The target is a pyridoxamine 5'-phosphate oxidase N-terminal domain-containing protein from unclassified Chloroflexota.

Target sequence: MPDLTPVLALLAETRSLSLATLDPDGRPRATPLFFAFDDQACLFFLSERETQHCRNLSRDSSAAASLYPEVADWHEIRGLQIRGFASVVPASEREPALALYTTRFPFAGELGGIVSLSEIYCLHPTWVRLIDNRQGFGYKREWNLP

Starting minibinder: MTDAELKAKARETIKAILEKLDEDPEKKNSPIGKELVKAAEDAKEKLESGAESPKHVNGRLEMLSMFVNDYMNG

Here is the predicted structure of the unmutated complex.
């Protein structure tokens, strides 16, 4: 099992990501989303299924994500680049996934009507790149995941 | 931020949410659009009555704003 500790640490420091999906004409679409995550670096988000990024994923689950913590100094720039596949979490797994999301964002639990009308999606990473200037300018580390 | 500043921020956010929903009546009147309106109006009621603190209301509005942006702009 790969050691994802530095990836998980960065995920814990950020609340939103930019999700890349493919529009019907093949052009990229970027969507900002609040996300939760598990210990395998799978990323979970809530969205209504008729939004464009969700329609994109139902046609082609190929996705990417980018996220960075806010920093004051370029020497502290860190971030993740992620490629993978995103799809609706199966019904049997919805409640555990939703629990991860509401634990991270307790106020989402107070929006029950919106949550019940939304799907929870999981981005399964197949490739991750960490950028971390704290370890030297341009330092990077990459993971290929099953 | 003071309670007064947090109340003003919450009022501004609620107004922005409702104005955004008004931009597309078809989406506003959908099942999820109605829930978004209901959540915004409930936040307004709780803020103005004092039933919830301004800090708590702003926390809910942060999440609501994301759902509104996702739905209305997607």
């Amino acid at each position: 099992m790969p050691d994802l500790t530095p990836v998980l640490a960065l995920l814990a420091e950020t609340r939103s990501l930019s999700l890349a999906t493919l529009d019907p004409d093949g052009r990229p679409r970027a969507t900002p989303l609040f996300f939760a995550f598990d210990d395998q670096a799978c990323l979970f988000f809530l969205s209504e299924r008729e939004t464009q990024h969700c329609r994109n994923l139902s046609r082609d689950s190929s996705a990417a994500a980018s996220l960075y913590p806010e920093v004051a100094d370029w020497h502290e720039i860190r971030g993740l680049q992620i490629r993978g596949f995103a799809s609706v979490v199966p019904a049997s797994e919805r409640e555990p996934a939703l629990a991860l999301y509401t634990t991270r964002f307790p106020f989402a639990g107070e929006l029950g009507g919106i949550v019940s009308l939304s799907e929870i999606y999981c981005l399964h990473p197949t490739w991750v790149r960490l950028i971390d200037n704290r370890q030297g300018f341009g330092y990077k580390r990459e993971w290929n995941l099953p | 931020m003071t309670d007064a500043e947090l109340k003003a921020k919450a009022r501004e956010t609620i107004k922005a949410i409702l104005e955004k929903l008004d931009e597309d009546p078809e989406k506003k009147n959908s099942p999820i659009g109605k829930e978004l309106v209901k959540a915004a109006e409930d936040a307004k009621e709780k803020l103005e009555s004092g039933a919830e603190s301004p800090k708590h209301v702003n926390g809910r509005l942060e999440m609501l704003s994301m759902f509104v942006n996702d739905y209305m702009n997607g």

All structures and binding outcomes below were predicted by computer rather than measured.

The first round made Asp3Glu in the binder's first helix, where the aspartate had no steady contact with the target. Predicted affinity was essentially unchanged, and the starting design remained the best design so far. The glutamate made no lasting contact either, so a similar side chain away from the interface probably had little to alter.

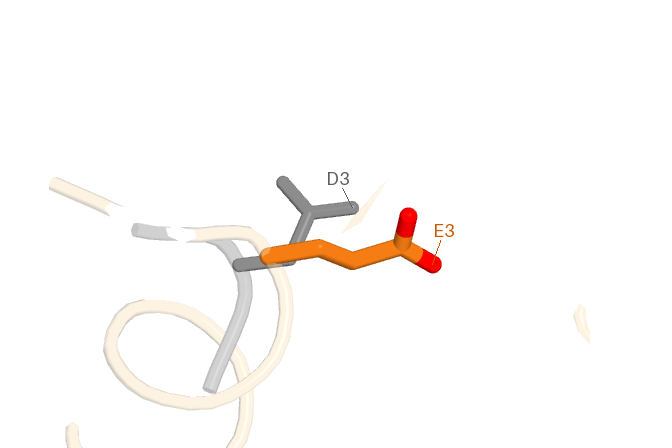
Asp3Glu, with the old side chain gray and the new one orange; target residues, blue in close-ups, are too distant to appear here. Here and below, any dashes link polar atoms that lie close in one sampled model; only those that persist from model to model count as bonds in the text.

Round 2 tried Glu35Ile in the third helix, replacing a glutamate that lay against target Gly113. The variant scored below the starting design and was dropped. Isoleucine reached both Gly113 and Ile114, but binder His56 lost its hydrogen bond to target Glu110, and binder Arg60 and Tyr71 lost contacts too. A local gain may have unsettled the fit elsewhere.

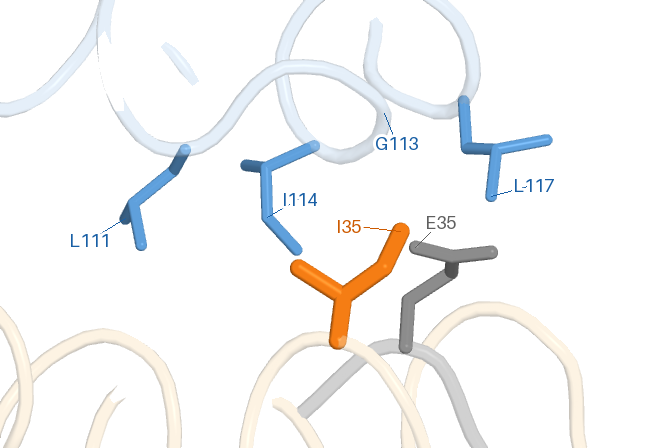
Glu35Ile beside target Gly113 and Ile114.

Round 3 combined Ala39Glu, Phe67Tyr and Asp70Leu. Ala39 had grazed target Leu111 and Ile114, while in the fourth helix Phe67 rested on those two and Leu46, and Asp70 lightly brushed the region around Thr31 and Ser47. The combination scored about level and was not kept. Glu39 leaned on Leu111 and Ile114, Leu70 met Thr31, and Tyr67 traded its leucine neighbours for Glu48 and a hydrogen bond to Ser118. Binder Arg60 lost its salt bridge to target Glu110, so gains and losses may have cancelled.

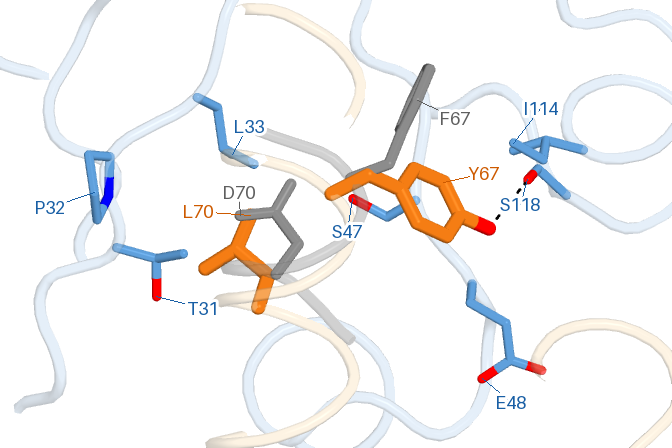
Phe67Tyr and Asp70Leu with target Thr31, Glu48, Ile114 and Ser118.

In round 4, Glu35Asp shortened the binder side chain next to target Gly113. Predicted affinity was far lower, and the mutation was discarded. Aspartate hydrogen-bonded to the backbone of Gly113 and Ile114, but binder His56 lost its hold on target Phe107 and Glu110. Forming those close bonds may have pulled the binder out of position.

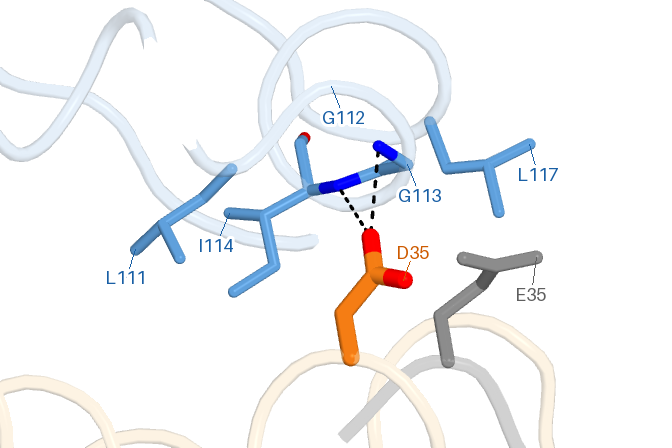
Glu35Asp near target Gly113 and Ile114.

Round 5 made Gly59Ala in the fourth helix, where glycine only skimmed target Phe107. This scored below the starting design, so glycine stayed. The new methyl group pressed on Phe107, while binder Met63 shifted from that ring toward target Ala108 and Leu111, and binder His56 lost its hydrogen bond. Alanine usually stabilizes a helix, but here glycine may have left room that the ring needed.

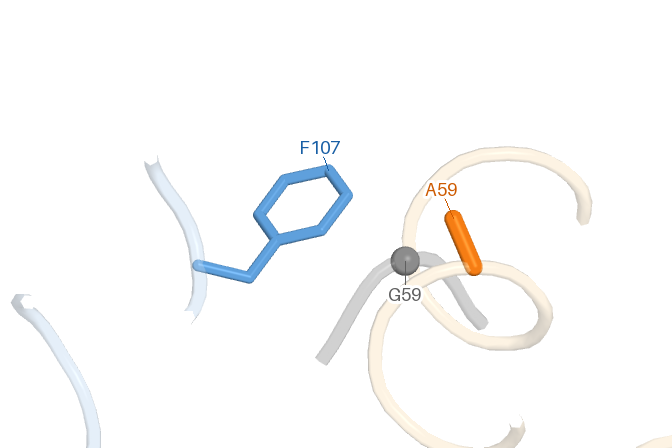
Gly59Ala facing target Phe107.

Round 6 joined Leu36Lys and Ala39Ile to Gly59Ala. Leu36 had rested on target Ile114, Ala39 had lightly touched Leu111 and Ile114, and Gly59 had skimmed Phe107. The trio had lower predicted affinity and was set aside. Lys36 formed a salt bridge with Glu48, Ile39 met Leu111 and Ile114, and Ala59 met Phe107, but the bridge from binder Arg60 to target Glu110 disappeared. Since Gly59Ala was unfavourable alone, the other two mutations could not be judged.

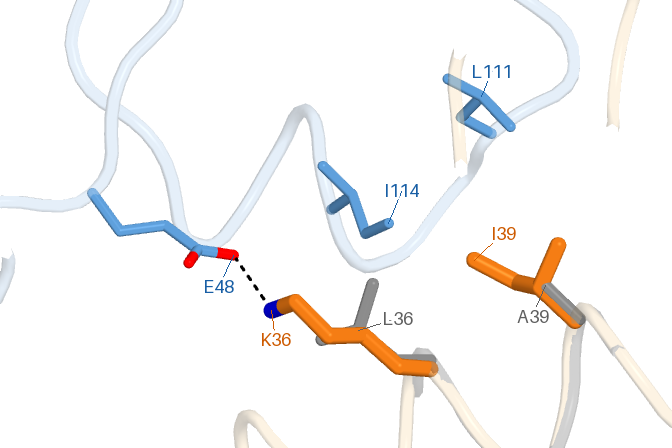
Ala39Ile and Leu36Lys with target Glu48, Leu111 and Ile114.

Glu35Ser, in round 7, put a small polar residue in place of the glutamate beside target Gly113. It scored below the starting design and was not retained. Serine kept the Gly113 contact, but binder Arg60 lay less closely against target Glu110, and binder Gly74 lost a backbone hydrogen bond to target Gln52. Glutamate's length and good helix-forming tendency might explain its advantage over isoleucine, aspartate and serine, though the local contacts did not settle this.

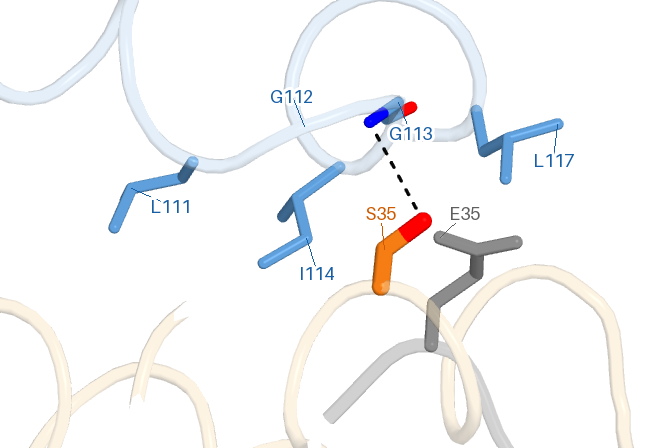
Glu35Ser next to target Gly113 and Ile114.

Round 8 brought together Met66Ile, Phe67Leu and Asp70Tyr. Met66 had covered target Pro32, Leu33 and Phe34, Phe67 had sat against Leu46, Leu111 and Ile114, and Asp70 had made only glancing contacts. Predicted affinity came out lower, leaving the starting design in place. Ile66 kept only Phe34, and Leu67 hardly reached Leu111 and Ile114. Tyr70 lay on Pro32 and Leu33 and hydrogen-bonded to the Phe34 backbone. Losing the large ring at position 67 was a plausible cost, but it was not tested alone.

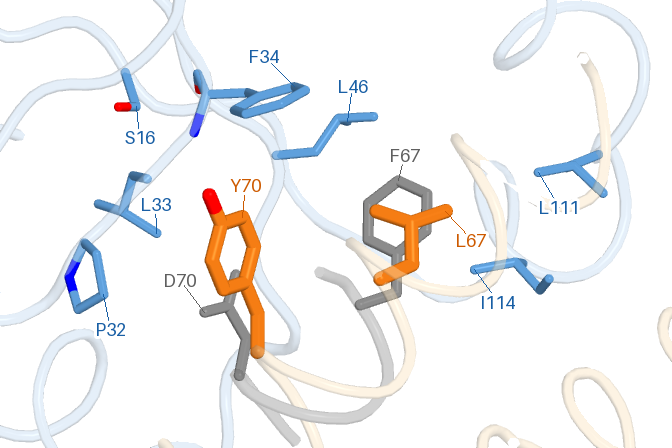
Asp70Tyr and Phe67Leu among target Pro32, Leu33, Phe34, Leu46, Leu111 and Ile114.

Round 9 introduced Lys44Leu, Val57Ile and Met63Ile. Neither Lys44 nor Val57 had steady target contacts, whereas Met63 lay among target Phe34, Tyr101, Phe105 and Phe107. The variant scored above the starting design and became the best design so far, with all three mutations carried forward. Ile63 nestled against Phe105, Phe107, Ala108 and Leu111, and binder Arg60 also gained contact with Leu111. A branched hydrophobic side chain may have suited this patch, although Leu44 and Ile57, still clear of the target, could have acted through the binder's fold.

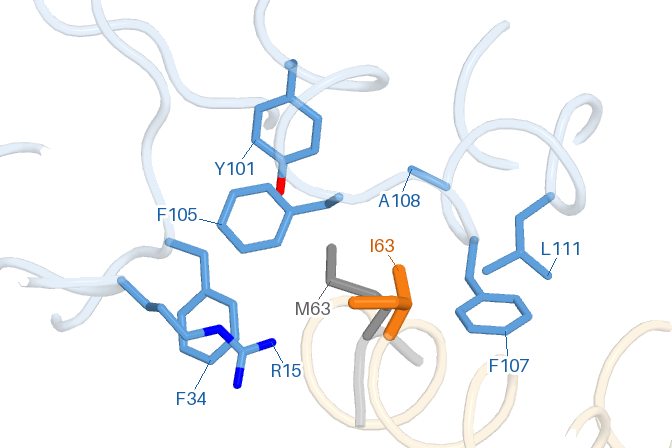
Met63Ile with target Phe34, Tyr101, Phe105, Phe107, Ala108 and Leu111.

Round 10 applied Glu35Lys, Arg60Met and Glu62Lys. Glu35 had adjoined target Gly113, Arg60 had lain along Phe107 and Leu111 while pairing with Glu110, and Glu62 had paired with Arg15. Predicted affinity fell far below that of the best design so far, and none was kept. Lys35 touched Gly113 and Leu117, and Met60 retained the hydrophobic contacts, but both salt bridges were gone. Lys62 made no steady contact, perhaps repelled by Arg15. Lost charge pairing probably contributed, though no single mutation could be blamed.

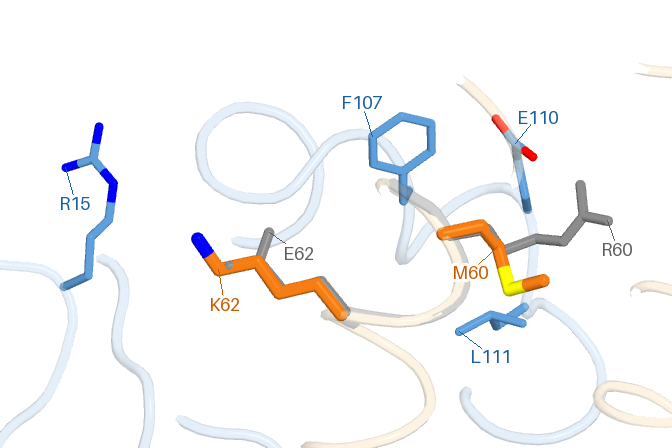
Arg60Met and Glu62Lys with target Arg15, Phe107, Glu110 and Leu111.

Round 11 tested Met66Ile alone, at a binder position that now touched only target Phe34. The score hardly moved, and methionine stayed. Isoleucine made the same contact, suggesting that either hydrophobic side chain could cover this ring.

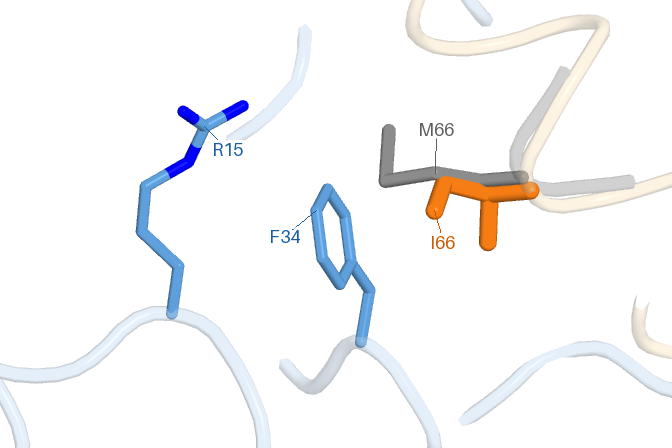
Met66Ile by target Arg15 and Phe34.

In round 12, Leu36Ala trimmed the binder leucine that rested on target Ile114. The result scored far below the best design so far and was rejected. Alanine scarcely reached Ile114. Binder Arg60 and Phe67 also lost target Leu111, and binder Ile63 lost target Phe107. The leucine's bulk probably supported the surrounding hydrophobic interface, more than its own modest contact suggested.

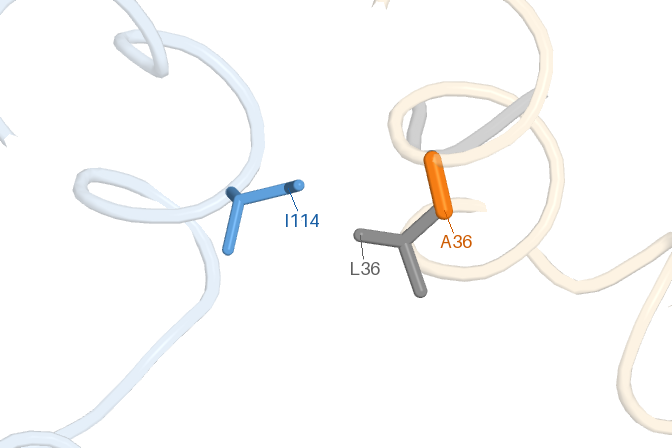
Leu36Ala opposite target Ile114.

Round 13 made Pro31Ala in the third helix, where proline just brushed target Leu117. Predicted affinity held steady, so proline remained. Alanine touched Leu117 just as lightly, as might be expected at a tolerant edge of the interface. Binder Arg60 lay less closely against target Glu110, with no evident cost.

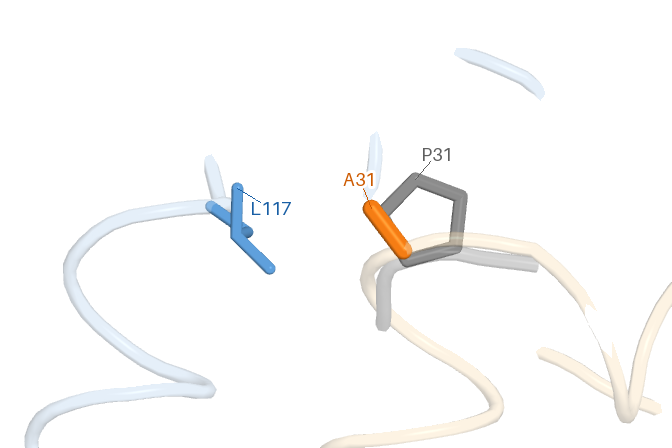
Pro31Ala near target Leu117.

Round 14 tried Arg60Lys, replacing the binder arginine that ran along target Phe107, Glu110 and Leu111 and formed a salt bridge with Glu110. Predicted affinity was higher, making this the best design so far. Lysine preserved the bridge and the contacts with Phe107 and Leu111. Its slimmer tip may have fitted more easily, but the contacts offered no clear explanation.

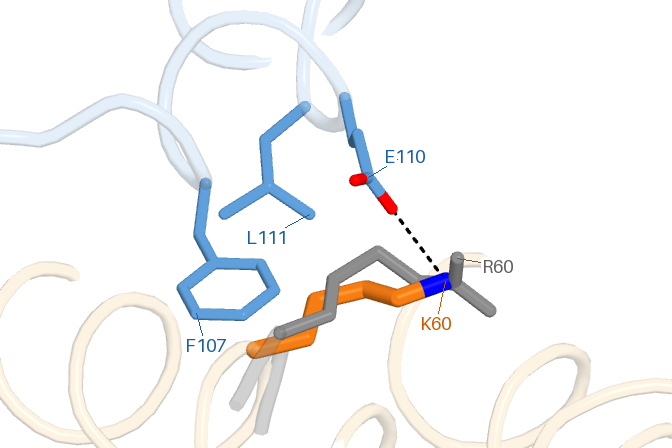
Arg60Lys with target Phe107, Glu110 and Leu111.

Ile57Val, in round 15, restored the original residue at a binder position with no steady target contact. The two designs scored about alike, and isoleucine was retained. Valine also stayed clear of the target, suggesting that position 57 had contributed little in round 9.

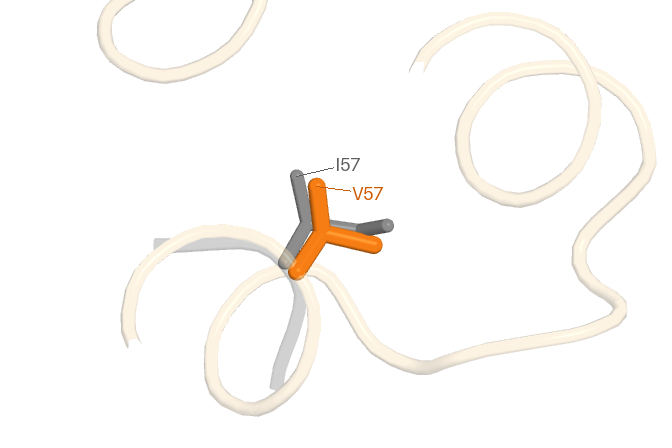
Ile57Val, with no target residue close enough to be drawn.

Round 16 made Lys60Ala, removing the side chain that lay across target Phe107 and Leu111 and paired with Glu110. It scored far below the best design so far, so lysine stayed. Alanine kept only the Phe107 contact. Both the positive tip and the carbon chain probably mattered, since lysine and arginine each supplied a charge partner and hydrophobic cover.

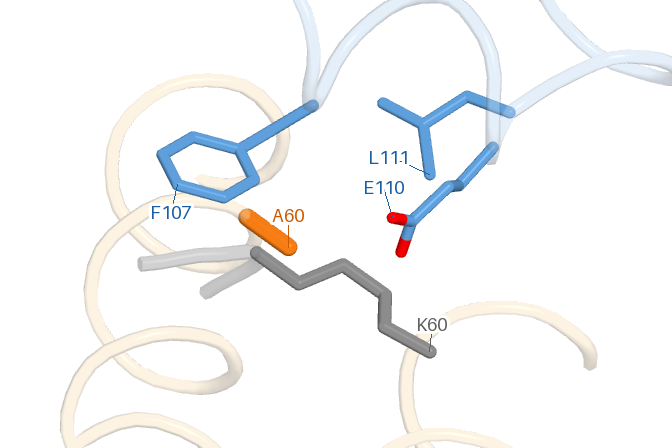
Lys60Ala facing target Phe107, Glu110 and Leu111.

Round 17 combined Ala39Leu, Lys60Glu and Ile63Arg. Ala39 had grazed target Leu111 and Ile114, Lys60 had paired with Glu110, and Ile63 had sat among Phe34, Phe105, Phe107, Ala108 and Leu111. Predicted affinity was much lower, and the set was discarded. The complex could not be modelled reliably, so the new contacts were unknown. In the earlier arrangement, Glu60 would have faced a like charge and Arg63 would have brought a charge into a hydrophobic patch, either of which could be costly.

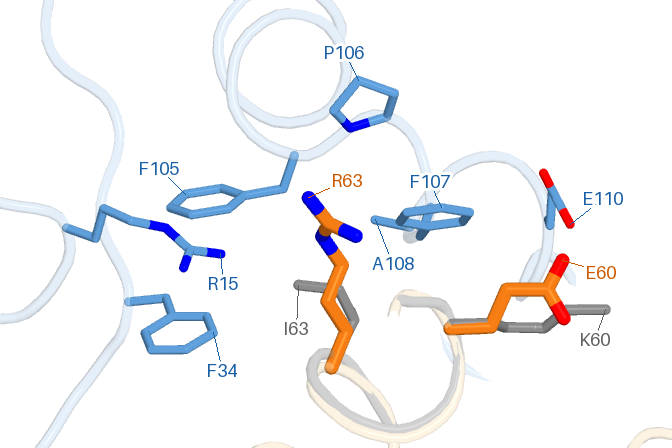
Ile63Arg and Lys60Glu laid onto the earlier design's pose, with target Phe34, Phe105, Phe107 and Glu110.

Round 18 made Ala39Asp, where the binder alanine lightly touched target Leu111 and Ile114. This variant scored well below the best design so far and was dropped. Aspartate met Leu111 and hydrogen-bonded to the Gly113 backbone, but binder Tyr71's neighbour Phe67 lost target Leu46, and binder Ile32 and Ile63 lost hydrophobic contacts too. The short side chain may have held its charge too near a nonpolar surface. The longer glutamate of round 3 might have escaped this, or been offset by its companion mutations.

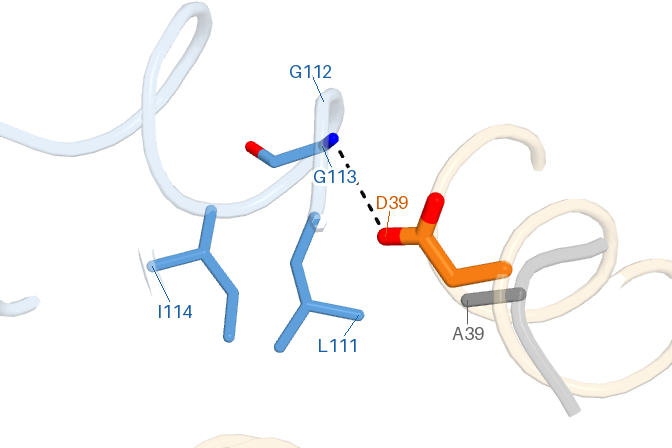
Ala39Asp beside target Leu111, Gly113 and Ile114.

Round 19 introduced Ile32Tyr in the third helix, where isoleucine touched target Glu48, Ile114 and Leu117. The variant scored above the best design so far and replaced it. Tyrosine kept those contacts and extended to Ser118, forming a hydrogen bond there. Its ring and hydroxyl probably suited this mixed nonpolar and polar surface, adding an interaction without sacrificing the existing ones.

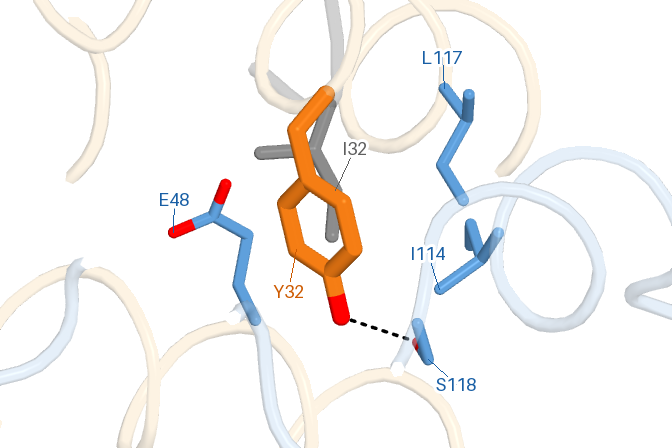
Ile32Tyr with target Glu48, Ile114, Leu117 and Ser118.

That design was the best overall, carrying Ile32Tyr, Lys44Leu, Val57Ile, Arg60Lys and Met63Ile. It had a confidently modelled interface and far higher predicted affinity than the start.

Final minibinder: MTDAELKAKARETIKAILEKLDEDPEKKNSPYGKELVKAAEDALEKLESGAESPKHINGKLEILSMFVNDYMNG

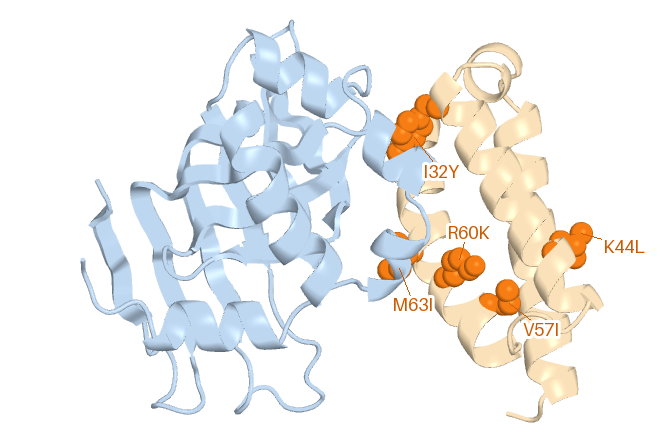
The whole final complex, with the target pale blue, the binder pale orange and side chains that differ from the start as orange spheres.

The predictions favour a hydrophobic centre formed by the binder's third and fourth helices. Binder Leu36 covers target Ile114, and binder Phe67 spans Leu46, Leu111 and Ile114. Binder Ile63 fills the patch around target Phe105, Phe107 and Leu111, although its benefit was never isolated. Either methionine or isoleucine at position 66 serves against target Phe34.

Around that centre, the favoured design places tyrosine at position 32 to reach target Ser118, and glutamate at 35 beside Gly113. Position 60 prefers a long, positive side chain for target Glu110, with lysine ahead of arginine. Binder His56 also hydrogen-bonds to Glu110, and binder Glu62 pairs with target Arg15, though neither was mutated alone.

The predictions argue against cutting position 36 or 60 down to alanine, enlarging Gly59, and putting aspartate at 35 or 39. Combinations that reversed the charges facing target Arg15 or Glu110 also scored poorly. New contacts tended not to pay when they came at the expense of the existing fit.